A minibinder for a universal stress protein

The target, a universal stress protein from Vineibacter terrae or possibly one domain of it, has this sequence: MYRHILVPIDGSPLSASAVGKAAALAKALGARMTVMTVTEPFHVLAVDPVIVTATPAEYERLTAEHAGRYLSAAEAEVAAAGVRCATLHVKDEHTYQAIIDTAAKEGCDLIAMSSHGRHGLAALLVGSETIKVLTHSKIPVLVYR

The starting binder, 70 residues long, has this one: NDYDEEFEFSFEPLGPNLFKLRFRLRIEDEEEEVEFYKPAGVEMTEEEIEKFPEILRKLMRDELYDILNQ

Folding the sequences together gives this model.
């Protein structure tokens, strides 16, 4: 059935809960997991009208620190479930493209993700990045609501 | 257990290139929903059709029981 599940996370509670659910699925299938997170390059944020209060070095340190914490917590949870886990931190302007490219590069046959992330509007049923993954993915996508 | 359980499975086409399978499980006042999306041209094997819904139902059930037994 499925042998390698890709799980993107963004630090939100919903994405964190998806890791635990995907680990239970991976265990039931005898699959391994890759947990990934995507951060934007500092250059992209500098041209965004959102206020940027950090220097490039501070931005890079903080984003790497946050990514490391999310990935380490996820890796520990997946390992506790008895599932083989790899972690990846990817920098890309387009989160959905990074997810799709990583699935192909790592040989994943299923993407498991939450219905929205930290940038989604609370009223939306499915976040904009999740919608983009659904419409561009070459492999099945499981969405935890 | 005496828990009241309802499981629903549905299929929904979302356009020419995408379809959705929806799994909803309710046990008492707790509910979980999982959606499985397939791009056009990706077919499930007979094993996946026969086994995958049962695996998902069991996992959803286990999670809801954990919540209810808190």
């Amino acid at each position: 059935m499925y042998r390698h599940i890709l799980v993107p996370i963004d630090g939100s509670p919903l994405s964190a809960s998806a890791v635990g659910k995907a680990a239970a699925l991976a265990k039931a299938l005898g699959a391994r997991m890759t947990v990934m997170t995507v951060t934007e390059p500092f250059h992209v944020l500098a041209v965004d009208p959102v206020i940027v209060t950090a220097t490039p070095a501070e931005y890079e340190r903080l984003t790497a620190e946050h990514a490391g914490r999310y990935l380490s917590a996820a890796e520990a949870e997946v390992a506790a479930a008895g599932v083989r886990c790899a972690t990846l931190h990817v920098k890309d302007e387009h989160t959905y493209q990074a997810i799709i490219d990583t699935a192909a590069k790592e040989g994943c046959d299923l993407i498991a993700m939450s219905s929205h992330g930290r940038h989604g509007l609370a009223a939306l049923l499915v976040g904009s990045e999740t919608i983009k993954v659904l419409t561009h993915s070459k492999i099945p996508v499981l969405v935890y609501r | 257990n005496d828990y009241d359980e309802e499981f629903e499975f549905s299929f929904e086409p979302l356009g020419p290139n995408l379809f959705k399978l929806r799994f909803r499980l309710r046990i008492e006042d707790e509910e979980e929903e999982v959606e499985f999306y397939k791009p056009a041209g990706v077919e499930m094997t007979e094993e996946e059709i026969e086994k995958f819904p049962e695996i998902l139902r069991k996992l959803m059930r286990d999670e809801l029981y954990d919540i209810l037994n808190q």

The site combines a target strand, Val141 to Tyr144, with a helix face bearing Lys21, Ala24, Leu25 and Ala28. The binder's third strand pairs with that strand through backbone hydrogen bonds, while its helix lies against the target's helix and first residues, Met1 and Tyr2. All structures here are computed, and every change in binding is a prediction rather than a measurement. Each trial edits the baseline, meaning the best binder so far.

We begin with p.Phe36Trp/p.Tyr37Met, which is predicted to bind far worse and is dropped. Both positions lie on the binder's pairing strand. In the baseline, Phe36 rests against the target's Tyr2, Pro140 and Leu142, while Tyr37 meets Leu134 and Val143 and forms a backbone hydrogen bond to Val141. The variant has no reliable placement on the target. Tryptophan may be too bulky, or the tyrosine ring may be missed; this trial cannot separate the two.

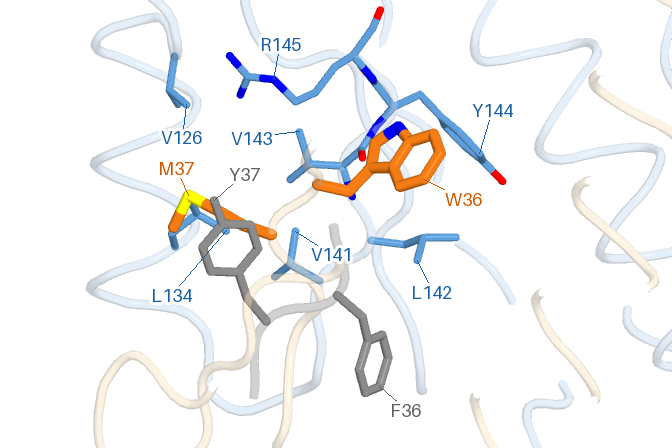
The p.Phe36Trp/p.Tyr37Met variant laid onto the baseline pose near target Leu134 and Val141 to Arg145, with old side chains gray, new ones orange and target residues blue. Here and below, any dashes link polar atoms that lie close in one sampled model; the text goes by what most predictions agree on, which may be fewer bonds.

With p.Glu33Val/p.Tyr37Met, the binder's predicted hold on the target is essentially unchanged, so the baseline stays. Val33 keeps the glutamate's packing and backbone hydrogen bond with target Arg145. Met37 loses Val143 but retains Leu134 and the bond to Val141. Backbone pairing needs no particular side chain, which may explain the tolerance. It also makes Trp36 the likelier cause of the first result.

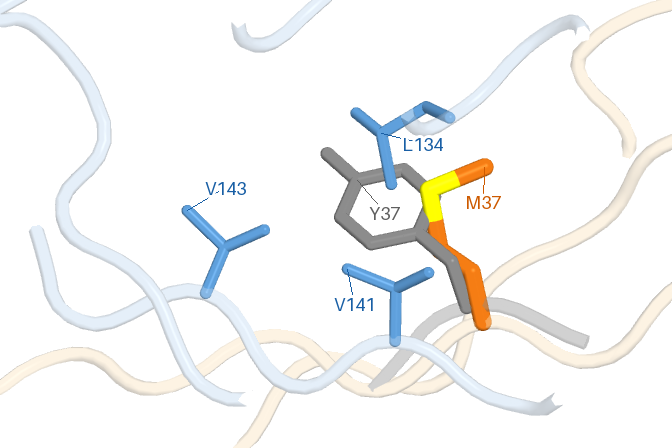
The p.Tyr37Met edit beside target Leu134, Val141 and Val143.

Predicted affinity after p.Met60Arg is sharply reduced. Neither side chain at this position in the binder's helix touches the target steadily. Yet binder Glu33, Leu56 and Glu63 lose their packing against target Arg145, Leu142 and Lys21, respectively. Perhaps methionine helps seat the helix within the binder, a job poorly suited to a charged arginine.

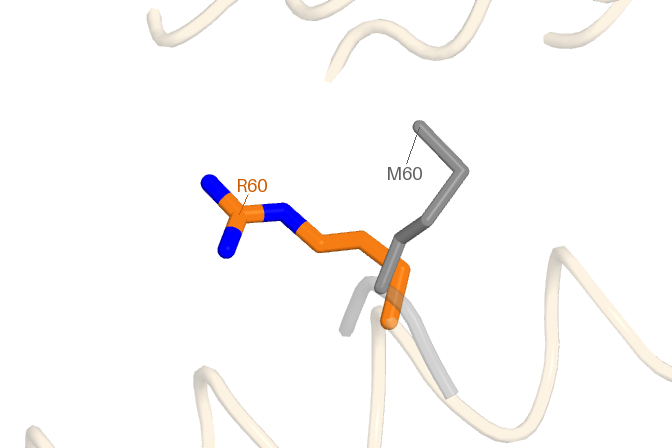
The p.Met60Arg edit, with no target residue close enough to draw.

Next, p.Glu32Lys/p.Leu59Val is compared with the baseline, and its predicted binding is better. On the binder's strand, Lys32 replaces a salt bridge to target Lys21 with a nearby like charge, ordinarily a penalty. On its helix, the shorter Val59 keeps target Ala24 and Leu25 but lets go of Ala28. Binder Phe52 and Ile55 now reach target Leu29, while Glu33 loses its hold on Arg145 and Leu56 its packing on Leu142. The helix may be settling more favorably, though neither edit can take the credit alone. Both enter the baseline.

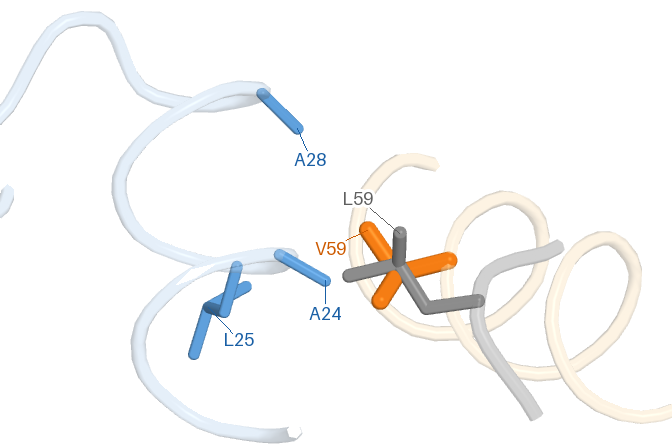
The p.Leu59Val edit beside target Ala24, Leu25 and Ala28.

In the p.Asp66Glu variant, the modelled association is about as strong as in the baseline. The edit lengthens an acidic side chain late in the binder's helix, with no steady target contact before or after. We keep aspartate.

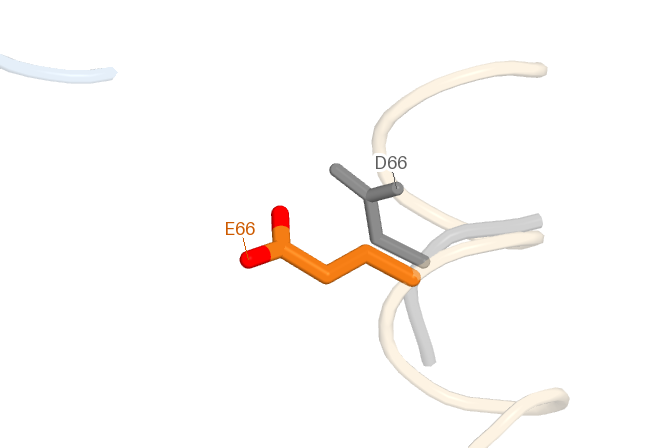
The p.Asp66Glu edit, with no target residue within drawing range.

The p.Glu63Phe variant is expected to bind far worse, and we set it aside. In the binder's helix, Glu63 both leans on target Lys21 and forms a salt bridge with it. Phenylalanine still lies against the lysine but cannot pair with its charge. Since binder position 32 is now positive too, losing this acid may be especially costly.

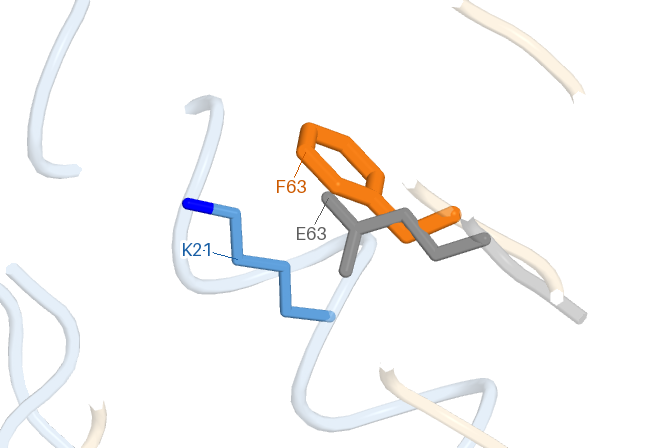
The p.Glu63Phe edit beside target Lys21.

With p.Tyr3Phe/p.Lys32Glu, the binder's computed grip is much weaker. Tyr3, in a binder loop, has no steady target contact, and phenylalanine removes only its hydroxyl. Glu32 takes away the like charge near target Lys21, which might seem helpful, but the model finds no dependable arrangement of the complex. The contacts do not explain this, and neither edit is kept.

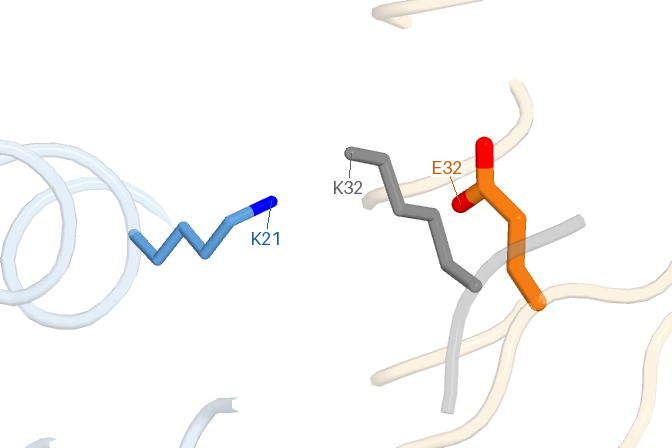
The p.Lys32Glu edit beside target Lys21.

After p.Val34Ala/p.Lys51Glu, predicted affinity is reduced. Val34, on the binder's strand, sits against target Leu142 and Tyr144, whereas alanine only grazes them and Val143. Position 51, on the helix, merely brushes target Met1 with either charge. Binder Glu33 regains its backbone bond to Arg145 and Lys38 meets target Pro140, but Phe52 loses Leu29. Thinner hydrophobic packing is a plausible cause, although the charge reversal could contribute. The baseline stands.

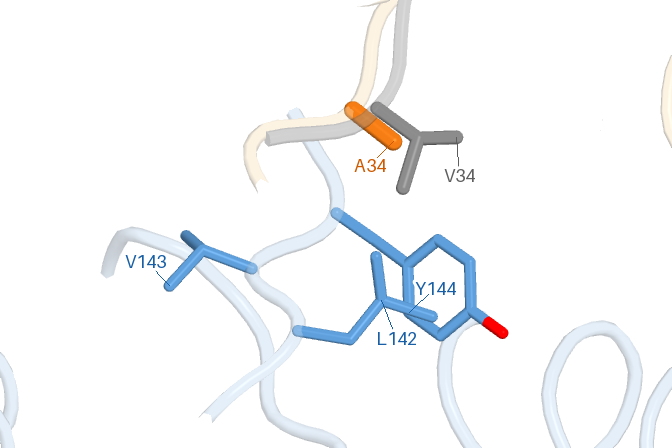
The p.Val34Ala edit beside target Leu142, Val143 and Tyr144.

Set against the baseline, p.Phe36His is predicted to bind far worse. The phenyl ring that lies among target Tyr2, Pro140 and Leu142 becomes smaller and more polar, and the binder no longer has a convincing position on the target. Together with the tryptophan trial, this suggests that aromatic character is not enough: this spot seems to need a nonpolar ring of phenylalanine's size.

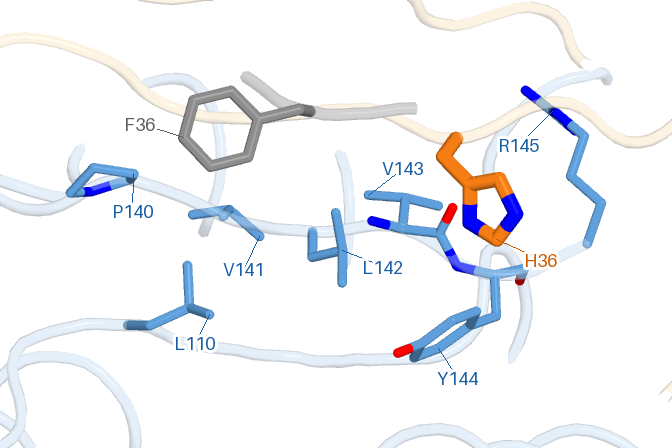
The p.Phe36His variant laid onto the baseline pose near target Leu110 and Pro140 to Arg145.

In the p.Lys38Val variant, the modelled association is stronger than in the baseline. Neither residue at this position on the binder's pairing strand contacts the target steadily; the new contact is between binder Ile55 and target Met1. Valine favors strand conformations, so it may steady this segment and help indirectly. Val38 is carried forward.

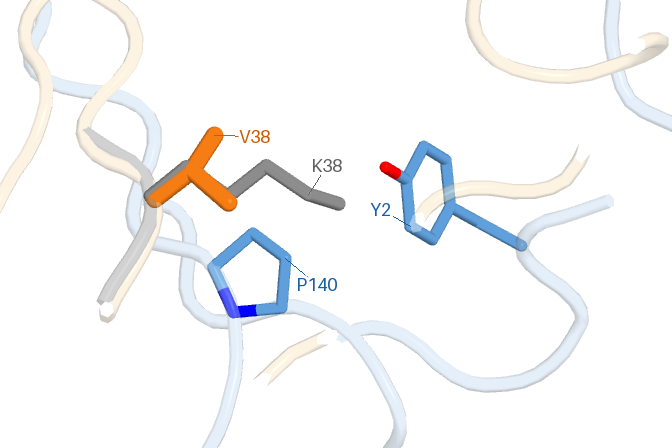
The p.Lys38Val edit near target Tyr2 and Pro140.

The p.Ile49Val variant brings no predicted gain or loss. It trims a methyl group from a residue in the binder's helix that makes no lasting target contact in either form. Isoleucine stays.

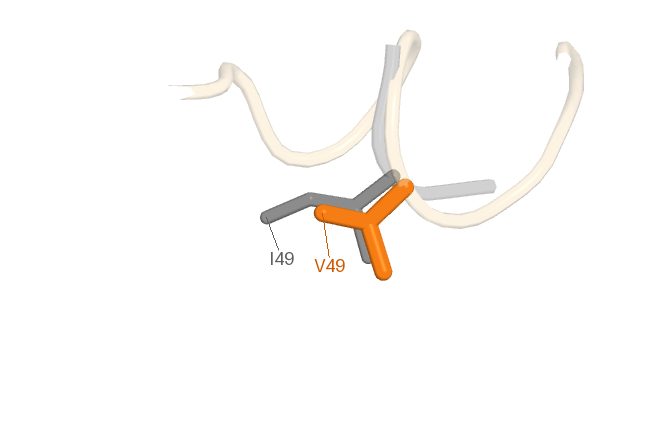
The p.Ile49Val edit, with no target residue near enough to show.

With p.Lys32Glu/p.Ile49Val, the binder's expected hold is about the same. Val49 again makes no steady target contact. Glu32 packs against target Lys21 and restores the salt bridge, and binder Glu33 recovers its packing and backbone bond with Arg145. Since Val49 alone makes little difference, the charge at position 32 appears to matter little here, despite the added contacts. The baseline is retained.

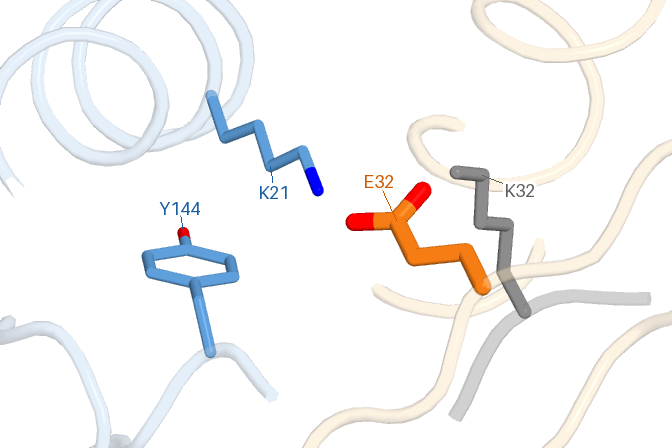
The p.Lys32Glu edit near target Lys21 and Tyr144.

Computed affinity after p.Asp4Ser/p.Lys32Glu is essentially unchanged. Position 4, in a binder loop, has no steady target contact as either residue. Glu32 again bridges to target Lys21, and Glu33 again engages Arg145. We keep neither edit, but these results suggest that Val59 drove the earlier gain and that Phe3 contributed to the loss with p.Tyr3Phe/p.Lys32Glu. Neither is tested alone, however, and the baseline has since acquired Val38.

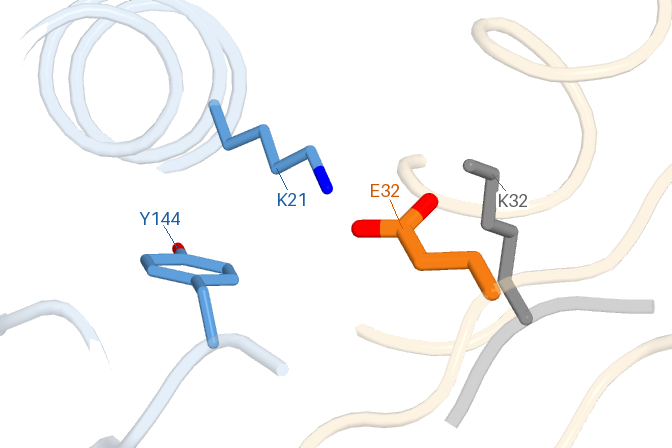
The p.Lys32Glu edit of this variant, with target Lys21 and Tyr144.

Measured against the baseline in the model, p.Phe11Lys/p.Met60Arg is predicted to bind far worse. Phe11, on the binder's first strand, and Met60, on its helix, have no steady target contacts, yet with both made positive, no trustworthy complex emerges. Disturbed packing within the binder is a reasonable guess. Arg60 already carries a large predicted penalty alone, so the effect of Lys11 remains unknown.

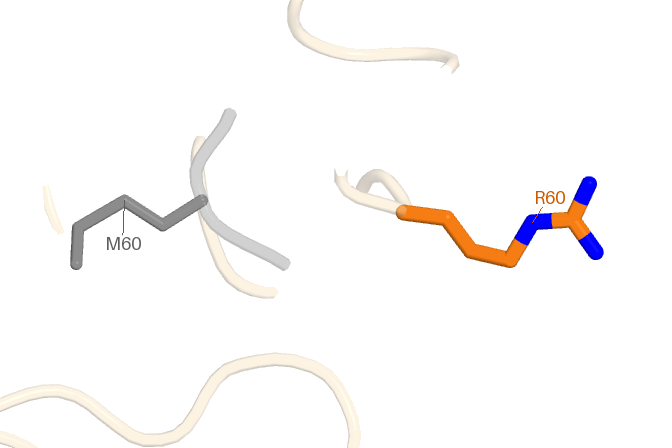
The p.Met60Arg edit, with the variant laid onto the baseline pose and no target residue close enough to draw.

In the p.Lys32Glu/p.Leu56Trp variant, the modelled association is far weaker than in the baseline. Glu32 forms its salt bridge with target Lys21. On the binder's helix, Leu56 only skims target Leu25 and Leu142, whereas tryptophan presses against both and reaches Tyr144. Meanwhile, binder Phe52 loses target Leu25 and Leu29, and Ile55 loses Met1. Because Glu32 is tolerated in other variants of this baseline, the likelier cause is the large ring wedging the helix out of place.

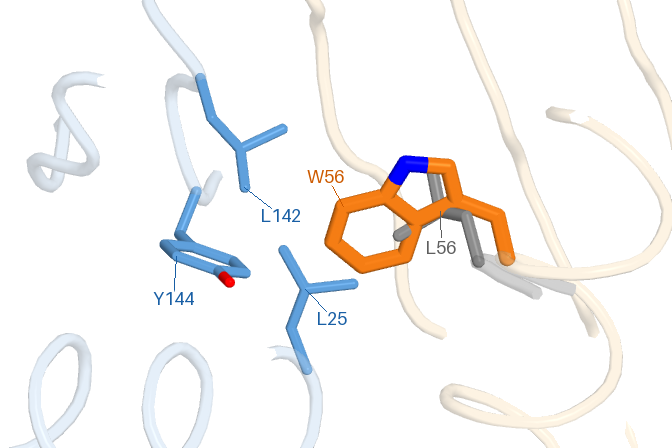
The p.Leu56Trp edit beside target Leu25, Leu142 and Tyr144.

The p.Pro13Ala variant is predicted to bind neither better nor worse. Alanine relaxes a backbone constraint in the binder's first strand, but neither residue has a steady contact with the target. Proline stays.

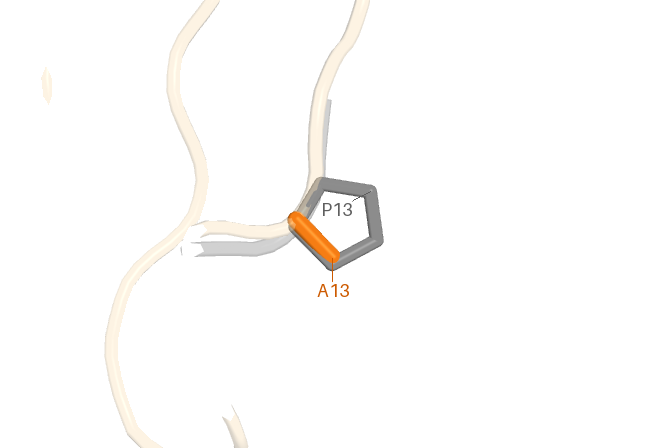
The p.Pro13Ala edit, with no target residue close enough to appear.

The best design overall is therefore p.Glu32Lys/p.Lys38Val/p.Leu59Val. It has a confidently modelled interface and is predicted to bind far better than the starting binder.

Its sequence is: NDYDEEFEFSFEPLGPNLFKLRFRLRIEDEEKEVEFYVPAGVEMTEEEIEKFPEILRKVMRDELYDILNQ

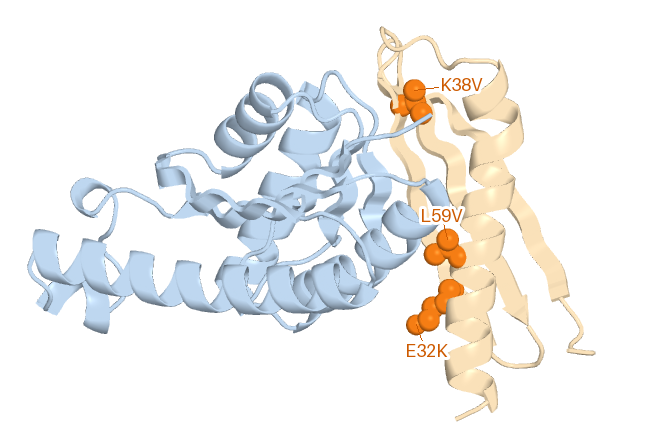
The final complex, with the target pale blue, the binder pale orange and the side chains that differ from the start as orange spheres.

So what does this target want? The predictions favor a binder strand whose backbone pairs with target Val141 and Val143, through binder positions 37 and 35, with Glu35 also bridging to Arg145. Along that strand, they favor valine at 34 against target Leu142 and Tyr144, phenylalanine at 36 among Tyr2, Pro140 and Leu142, and tyrosine or methionine at 37 against Leu134. Valine is preferred to lysine at 38, despite making no steady contact.

On the binder's helix, the predictions favor hydrophobic Phe52 and Ile55 covering target Met1 and Leu29, a compact Val59 against Ala24 and Leu25, and an acid at 63 facing Lys21. Position 32 can accept either charge in the final design. They argue against histidine at 36 and arginine at 60 and, less directly because other edits come with them, against tryptophan at 36 or 56 and alanine at 34. Above all, they favor side chains that let strand and helix sit on the target together, even where a larger residue would make more contacts of its own.